# Editing a nanobody against a bacterial SH3 domain-containing protein

The nanobody covered a surface made mostly of loops, with a few strand residues, on an SH3 domain-containing protein from Alphaproteobacteria. This surface mixed acidic, polar and hydrophobic side chains. All structures, and all judgments of whether an edit strengthened, weakened or preserved binding, were computed rather than measured.

Target sequence: MRKFMIALLGASVLAGAAEAYDGEQFVVCKLNPLGDNFLALRSCGSTSCDVIRKLGPDTFVITMEPYATNGWREVIVQQSSQDWSYAGVKGWVYGKYICHVDLSE

Starting nanobody: QVQLQESGGGLVQPGGSLRLSCTASESILSMVVLGWYRQISGKERELVARIKVRRNTTDYSDSVKGRFTITRDNTKNTVYLQMNSLKRGDTAVYYCNAVYRSGRVFVPIWGQGTQVTVSS

Computed backbone of the complex, before any changes:
């Protein structure tokens, strides 16, 4: 259905591809259980931004964009791995501590 | 503005069946999820069944698995909930739900609700 403009690429707009992103499920991972053992959900994508919520290990999230910005990803928190309401708290997490969940199940 | 219109509710005896319909004013193929929720009197609204549109996968609450089936007709922009083996505990207002993405936000939309009453 969607085709990329080939020969006359100067007028091609890629915004349509970005608009088709429904998000992907990730889970909080790689936390040190002997340390703080949480991932900060922040108001913006920086360690200087306010912490909105502390996410424990095995917390599921939906990413808002397919990429990180300076290592940070905007996410919506899921109440469970089955929560596809898109109604959860939104914020930013450092992407190193979220792992992609295989959706083939 | 996307609108959802439900129909098919009513009074039914335990063990009976009903089919709910929900027609969208725009293409359901452009939605992220389509679903049915219910509100049992005195309780919070809860998921009944959902379709993830692009993956074409379905989810059901444990309380309805094996008895209810969510389906859709993309050409009619309509979502259905077939409810079989109805129990008194299924009495609720049933709401059609869809979620679409507008820019950087996910936007939920809701129907007005249709009453299902299971009573002998």

Residues were numbered sequentially along each chain, not by an antibody scheme. Each mutant was built from and compared with the incumbent, the best design up to that point.

## Val33→Ser, Arg54→Leu and Arg104→Glu

Applied to the starting design, Val33→Ser, Arg54→Leu and Arg104→Glu were predicted to disfavor binding strongly. Val33 in CDR1 had only grazed the target, but Arg54 in CDR2 had formed a salt bridge with target Asp22, and Arg104 in CDR3 with target Glu65 and Glu74. The mutant could not be placed reliably and was discarded. Removing positive charge and adding a carboxylate near these acids was a plausible cause.

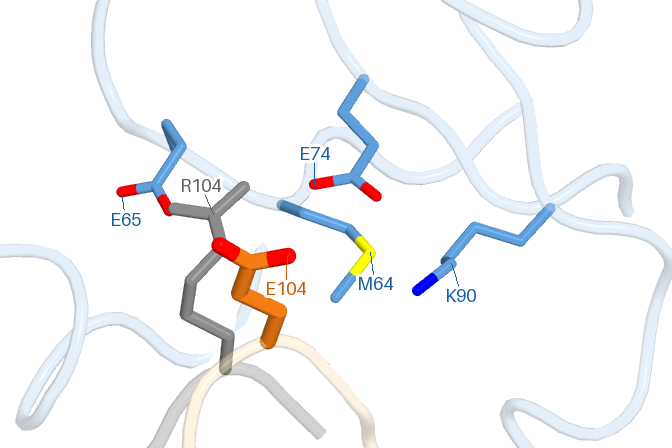
Arg104→Glu is shown with the old side chain gray, the new one orange, and target Met64, Glu65, Glu74 and Lys90 blue. These views use one predicted model apiece and draw its polar contacts as dashes; the text counts only contacts that most of the models share.

## Arg50→Phe

For the Arg50→Phe mutant, predicted affinity improved. This CDR2 position gave up a hydrogen bond to the target's Gln82 backbone but stayed against Trp84, while binder Tyr37 gained hydrogen bonds to the backbone of target Trp84 and Ser85. An aromatic ring probably suited the tryptophan better than a flexible, charged chain. The mutant became the incumbent.

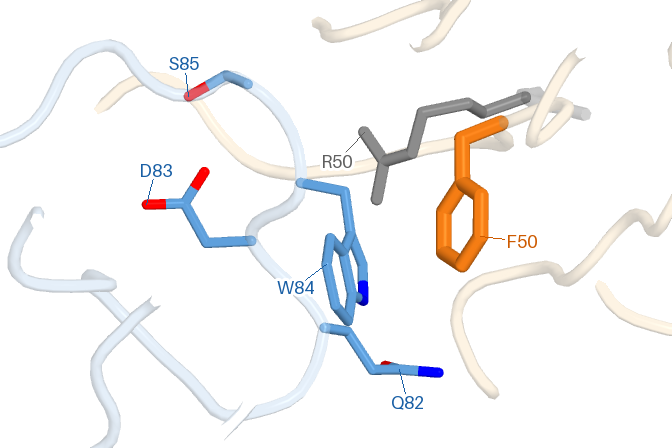
Arg50→Phe is shown with target Gln82, Trp84 and Ser85.

## Val32→Ala, Arg55→Lys and Val99→Ile

When the binder took on Val32→Ala, Arg55→Lys and Val99→Ile, the computed result was improved binding. In CDR1, Ala32 still met target Asp22 but no longer reached Tyr86. In CDR2, position 55 exchanged packing against target Glu105 for a salt bridge with Asp102. In CDR3, Ile99 lay against target Ser85 and Tyr86 as valine had. Binder Asp59 gained a hydrogen bond to target Gln82, while binder Tyr37 lost its recent contacts. No single edit could be credited, and all three were carried forward.

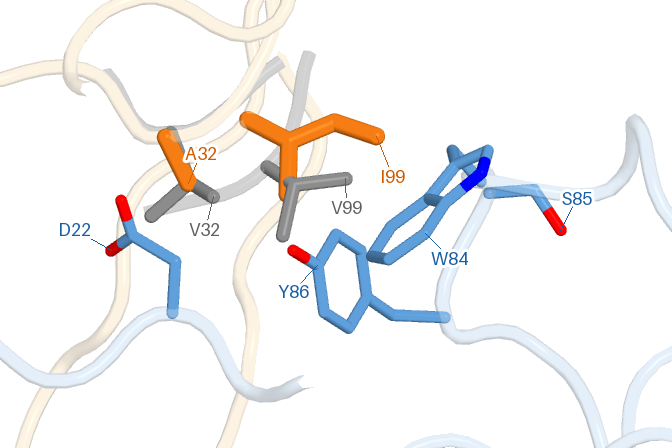
Val99→Ile and Val32→Ala are shown with target Asp22, Ser85 and Tyr86.

## Phe106→Leu

With Phe106→Leu, modelled binding weakened sharply. The CDR3 ring had rested against target Asp22, Met64, Ile76 and Tyr86, whereas leucine reached Ala20 and lost Met64 and Ile76. The nanobody shifted, and its Arg101 lost hydrogen bonds to the backbone of target Tyr21 and Met64 and a salt bridge with Glu65. The ring seemed both to fill a hydrophobic site and to position nearby polar contacts. Phe106 was retained.

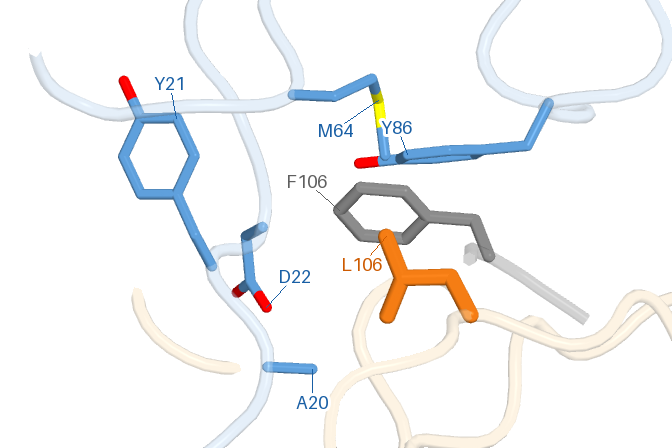
Phe106→Leu is shown with target Ala20, Asp22, Met64 and Tyr86, the old binder overlaid on the new pose.

## Ile99→Val, Arg101→Ile and Phe106→Tyr

Ile99→Val, Arg101→Ile and Phe106→Tyr were predicted to make a much looser binder than the incumbent. Val99 preserved its position's contacts, but Ile101, also in CDR3, could not replace arginine's polar bonds and only brushed target Ala20. Tyr106 hydrogen-bonded to the target's Tyr21 backbone and lost Asp22 and Ile76 as the pose changed. Positions 101 and 106 were the likelier causes, and the mutant was dropped.

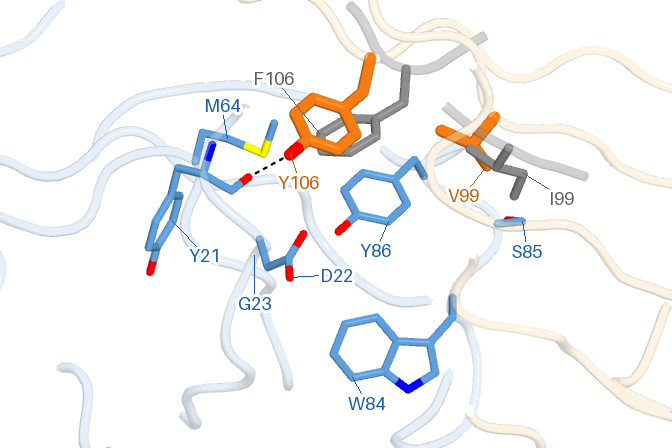
Phe106→Tyr and Ile99→Val are shown with target Tyr21, Met64, Ser85 and Tyr86.

## Thr57→Ile

Applied to the incumbent, Thr57→Ile was computed to be roughly binding-neutral. The CDR2 threonine had no consistent target contact, and isoleucine only skimmed target Leu103, apparently too lightly to matter. The incumbent stood.

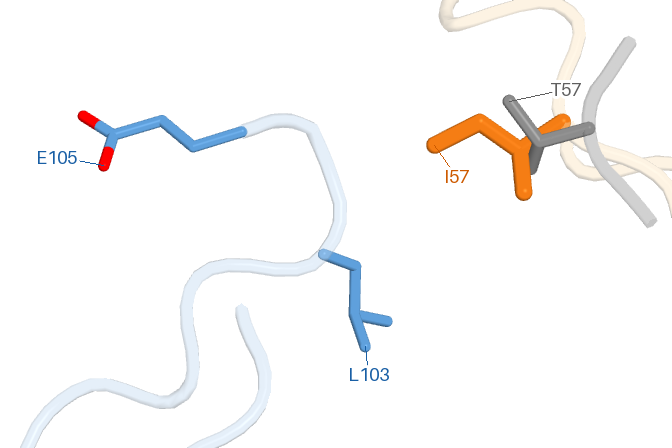
Thr57→Ile is shown with target Leu103 and Glu105.

## Ala32→Ile, Ile99→Thr and Phe106→Ile

For the mutant with Ala32→Ile, Ile99→Thr and Phe106→Ile, predicted affinity declined steeply. Ile32 added contact with target Tyr86, and Thr99 hydrogen-bonded to the target's Ser85 backbone. Ile106 bonded through its backbone to target Lys90 but lost Asp22 and Ile76. The binder moved, and its Arg101 no longer bonded to target Met64. This resembled the leucine result at 106, although the edits were not separated. None was kept.

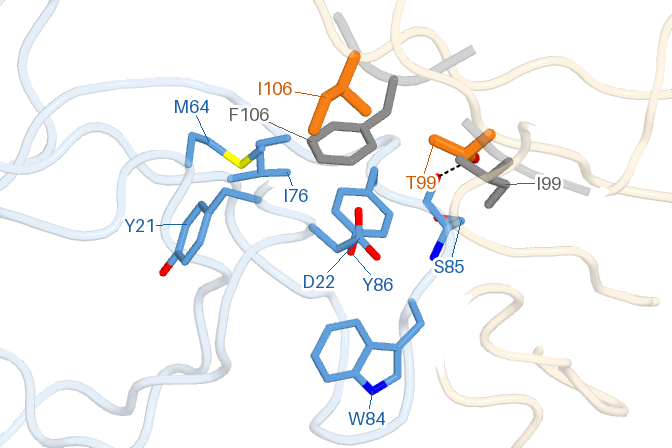
Phe106→Ile and Ile99→Thr are shown with target Met64, Ile76, Ser85 and Tyr86.

## Phe50→Tyr

When the binder took on Phe50→Tyr, modelled binding was essentially unchanged. Tyrosine stayed against target Trp84 and also contacted Gln82, suggesting that the ring mattered and the hydroxyl was merely tolerated. Phe50 remained.

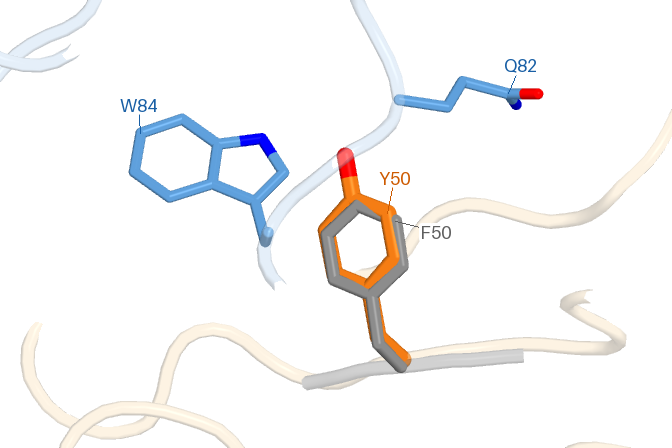
Phe50→Tyr is shown with target Gln82 and Trp84.

## Lys52→Leu, Thr57→Ile and Thr58→Lys

With Lys52→Leu, Thr57→Ile and Thr58→Lys, all in CDR2, predicted binding improved. Leucine replaced a charged side chain against target Trp84, Ile57 now settled against target Leu103, and position 58 still had no stable contact. Binder Val33 gained packing with target Trp84, and binder Lys55 a hydrogen bond to the target's Gly23 backbone. Since Thr57→Ile alone had been neutral, the nonpolar Leu52 was a plausible contributor, perhaps together with Ile57. This mutant became the incumbent.

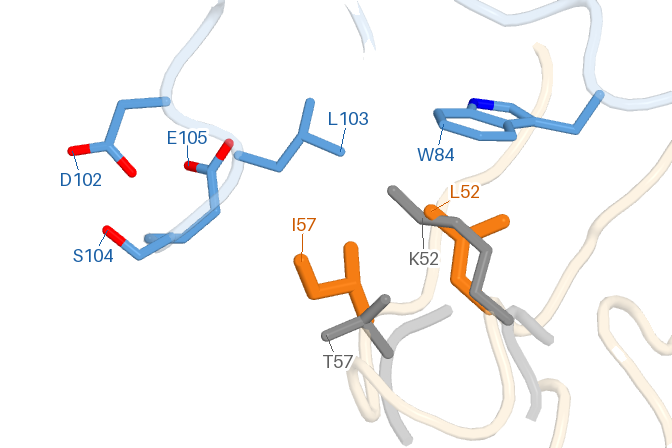
Lys52→Leu and Thr57→Ile are shown with target Trp84 and Leu103.

## Ala32→Val, Phe50→Arg and Gly103→Asp

Ala32→Val, Phe50→Arg and Gly103→Asp were predicted to loosen binding. Val32 regained target Tyr86 and Arg50 its bond to the target's Gln82 backbone, while binder position 103 in CDR3 stayed out of regular contact. However, binder Asp59 and Tyr60 lost hydrogen bonds to target Gln82, and binder Val33 left target Trp84. The decline agreed with the earlier preference for a ring at 50, and the edits were discarded.

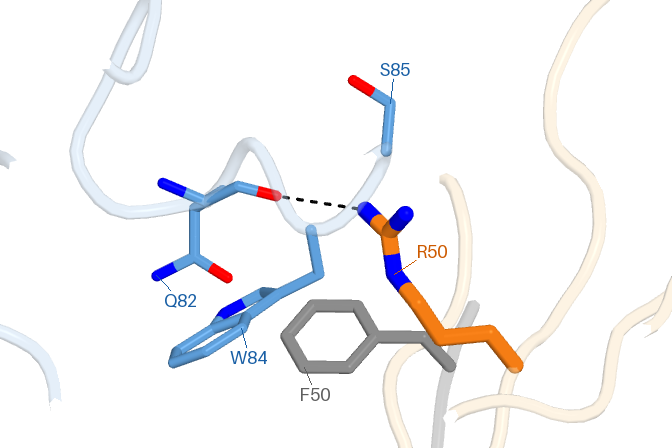
Phe50→Arg is shown with target Gln82, Trp84 and Ser85.

## Ile99→Val

Applied to the incumbent, Ile99→Val was about neutral for computed binding. Valine kept target Tyr86 but lost Ser85, while binder Ala32 gained contact with target Tyr86 and binder Val33 lost it with Trp84. Isoleucine's extra carbon appeared dispensable here, but the incumbent was retained.

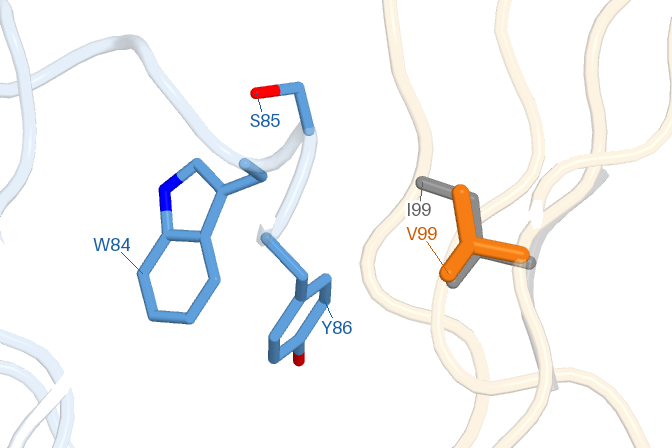
Ile99→Val is shown with target Trp84, Ser85 and Tyr86.

## Met31→Leu, Ala32→Asn and Arg54→Met

When the binder took on Met31→Leu, Ala32→Asn and Arg54→Met, the predicted result was weaker binding. Position 31 in CDR1 lost a marginal contact with target Asp22, which Asn32 touched as alanine had. Met54 lay against target Ala20 and Asp22 but could not form arginine's salt bridge. Binder Lys55 paired with that aspartate instead, perhaps an incomplete substitute. The mutant was dropped.

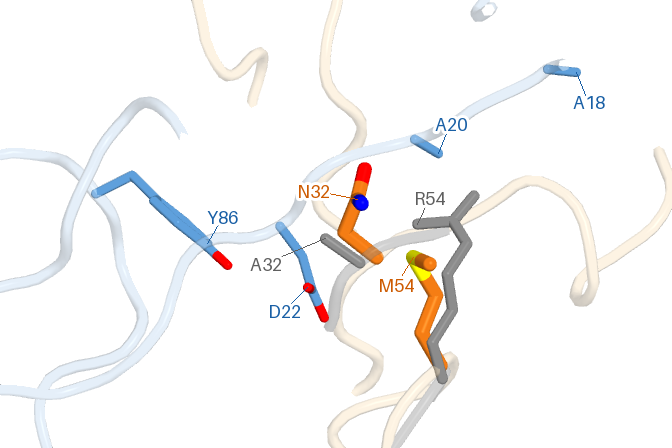
Arg54→Met and Ala32→Asn are shown with target Ala20, Asp22 and Tyr86.

## Leu52→Val

With Leu52→Val, modelled binding weakened. Both residues contacted target Trp84, so the contacts offered only a partial explanation. The shorter valine may have covered the ring less well, and binder Lys55 lost its bond to target Gly23. Leu52 stayed.

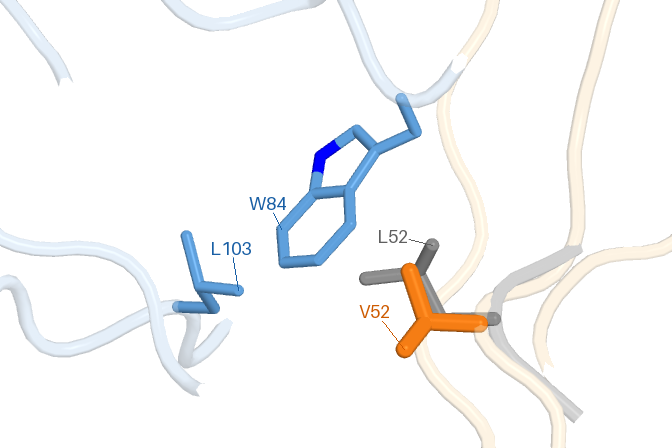
Leu52→Val is shown with target Trp84 and Leu103.

## Leu52→Met, Asp59→Lys and Phe106→Lys

Leu52→Met, Asp59→Lys and Phe106→Lys were predicted to give a far looser binder. Met52 kept target Trp84 and reached Leu103, but Lys59 in CDR2 forfeited the hydrogen bond to target Gln82. Lys106 bonded to the target's Tyr21 backbone and kept Tyr86 while losing Asp22, Met64 and Ile76. A charge in this largely hydrophobic site was probably costly, though its effect was not isolated. The incumbent stood.

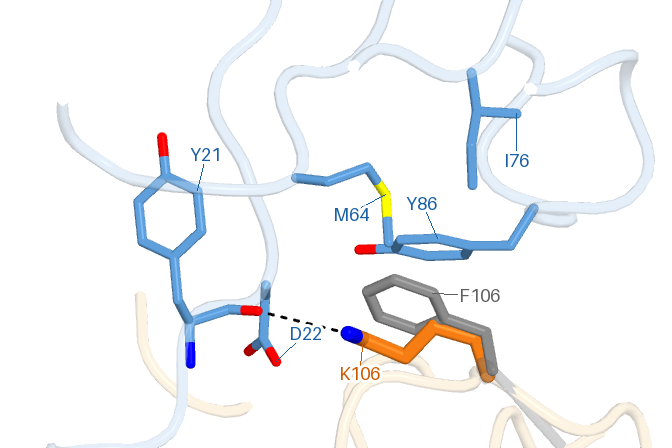
Phe106→Lys is shown with target Tyr21, Met64, Ile76 and Tyr86.

## Ala32→Val, Arg101→Phe and Arg104→Gly

Applied to the incumbent, Ala32→Val, Arg101→Phe and Arg104→Gly strongly disfavored computed binding. Val32 again reached target Tyr86. Phe101 merely leaned on target Tyr21 in place of arginine's polar bonds, and Gly104 lost the links to target Glu65, Glu74 and Lys90. Added packing apparently could not offset removing both arginines from this acidic patch, and the edits were not kept.

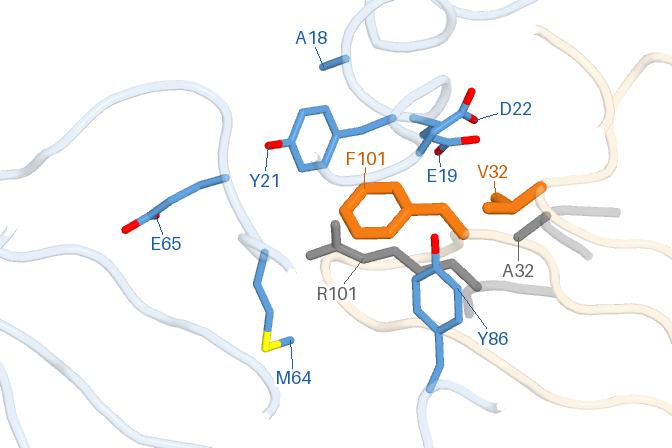
Arg101→Phe and Ala32→Val are shown with target Tyr21, Asp22, Glu65 and Tyr86.

## Phe50→Tyr, Asp59→Tyr and Arg104→Tyr

For the mutant with Phe50→Tyr, Asp59→Tyr and Arg104→Tyr, predicted affinity held about steady. Tyr50 kept target Trp84 and bonded to the Gln82 backbone, while position 59 traded its hydrogen bond with that glutamine for packing. Tyr104 lost the salt bridges but preserved its backbone bond to target Lys90. Those bridges therefore seemed replaceable, although the other edits may have compensated. The incumbent was unchanged.

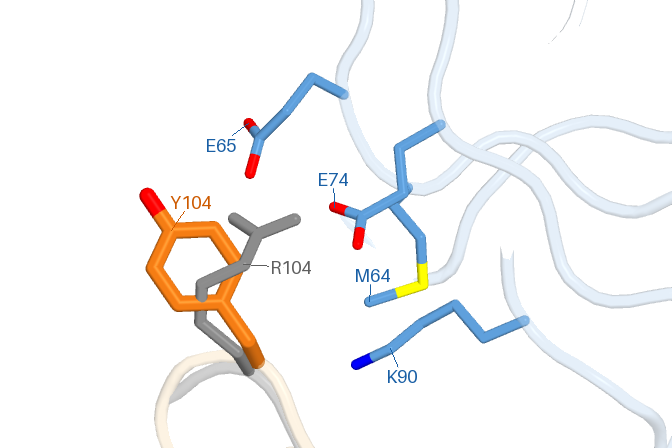
Arg104→Tyr is shown with target Glu65, Glu74 and Lys90.

## The resulting design and the target's preferences

The best design was the one produced by Lys52→Leu, Thr57→Ile and Thr58→Lys, which also carried Val32→Ala, Arg50→Phe, Arg55→Lys and Val99→Ile. It was predicted to bind far better than the starting nanobody, with a confidently modelled interface.

Final nanobody: QVQLQESGGGLVQPGGSLRLSCTASESILSMAVLGWYRQISGKERELVAFILVRKNIKDYSDSVKGRFTITRDNTKNTVYLQMNSLKRGDTAVYYCNAIYRSGRVFVPIWGQGTQVTVSS

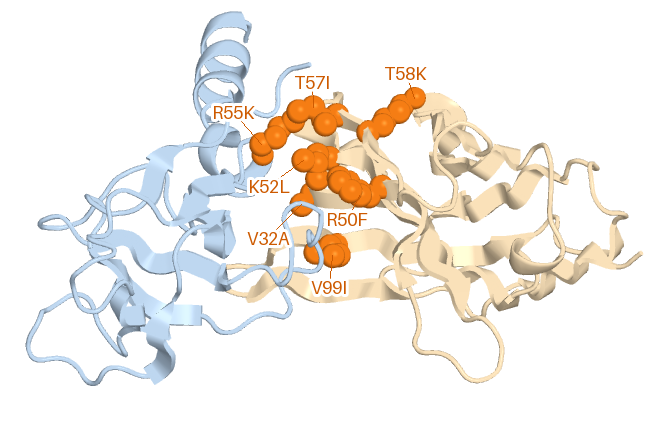
The final complex is shown with the target pale blue, the binder pale orange and the side chains that differ from the start as orange spheres.

In CDR3, the predictions favored Phe106 against target Met64, Ile76 and Tyr86, and Arg101 bonded to target Glu65 and the Tyr21 and Met64 backbone. Every mutant that replaced either fared far worse, although only Phe106→Leu was tested alone. Position 99 accepted isoleucine or valine, and position 104 arginine or, in one combination, tyrosine.

In CDR2, they favored hydrophobic cover for target Trp84, with phenylalanine or tyrosine at 50 and leucine at 52. Combined edits also supported Ile57 beside target Leu103 and Arg54 paired with target Asp22.

The predictions argued against arginine at binder position 50, valine at 52 and losing the ring at 106. With less certainty about individual edits, they also disfavored glutamate or glycine at 104, and nonpolar replacements for the arginines at 54 and 101 that faced the target's acidic side chains.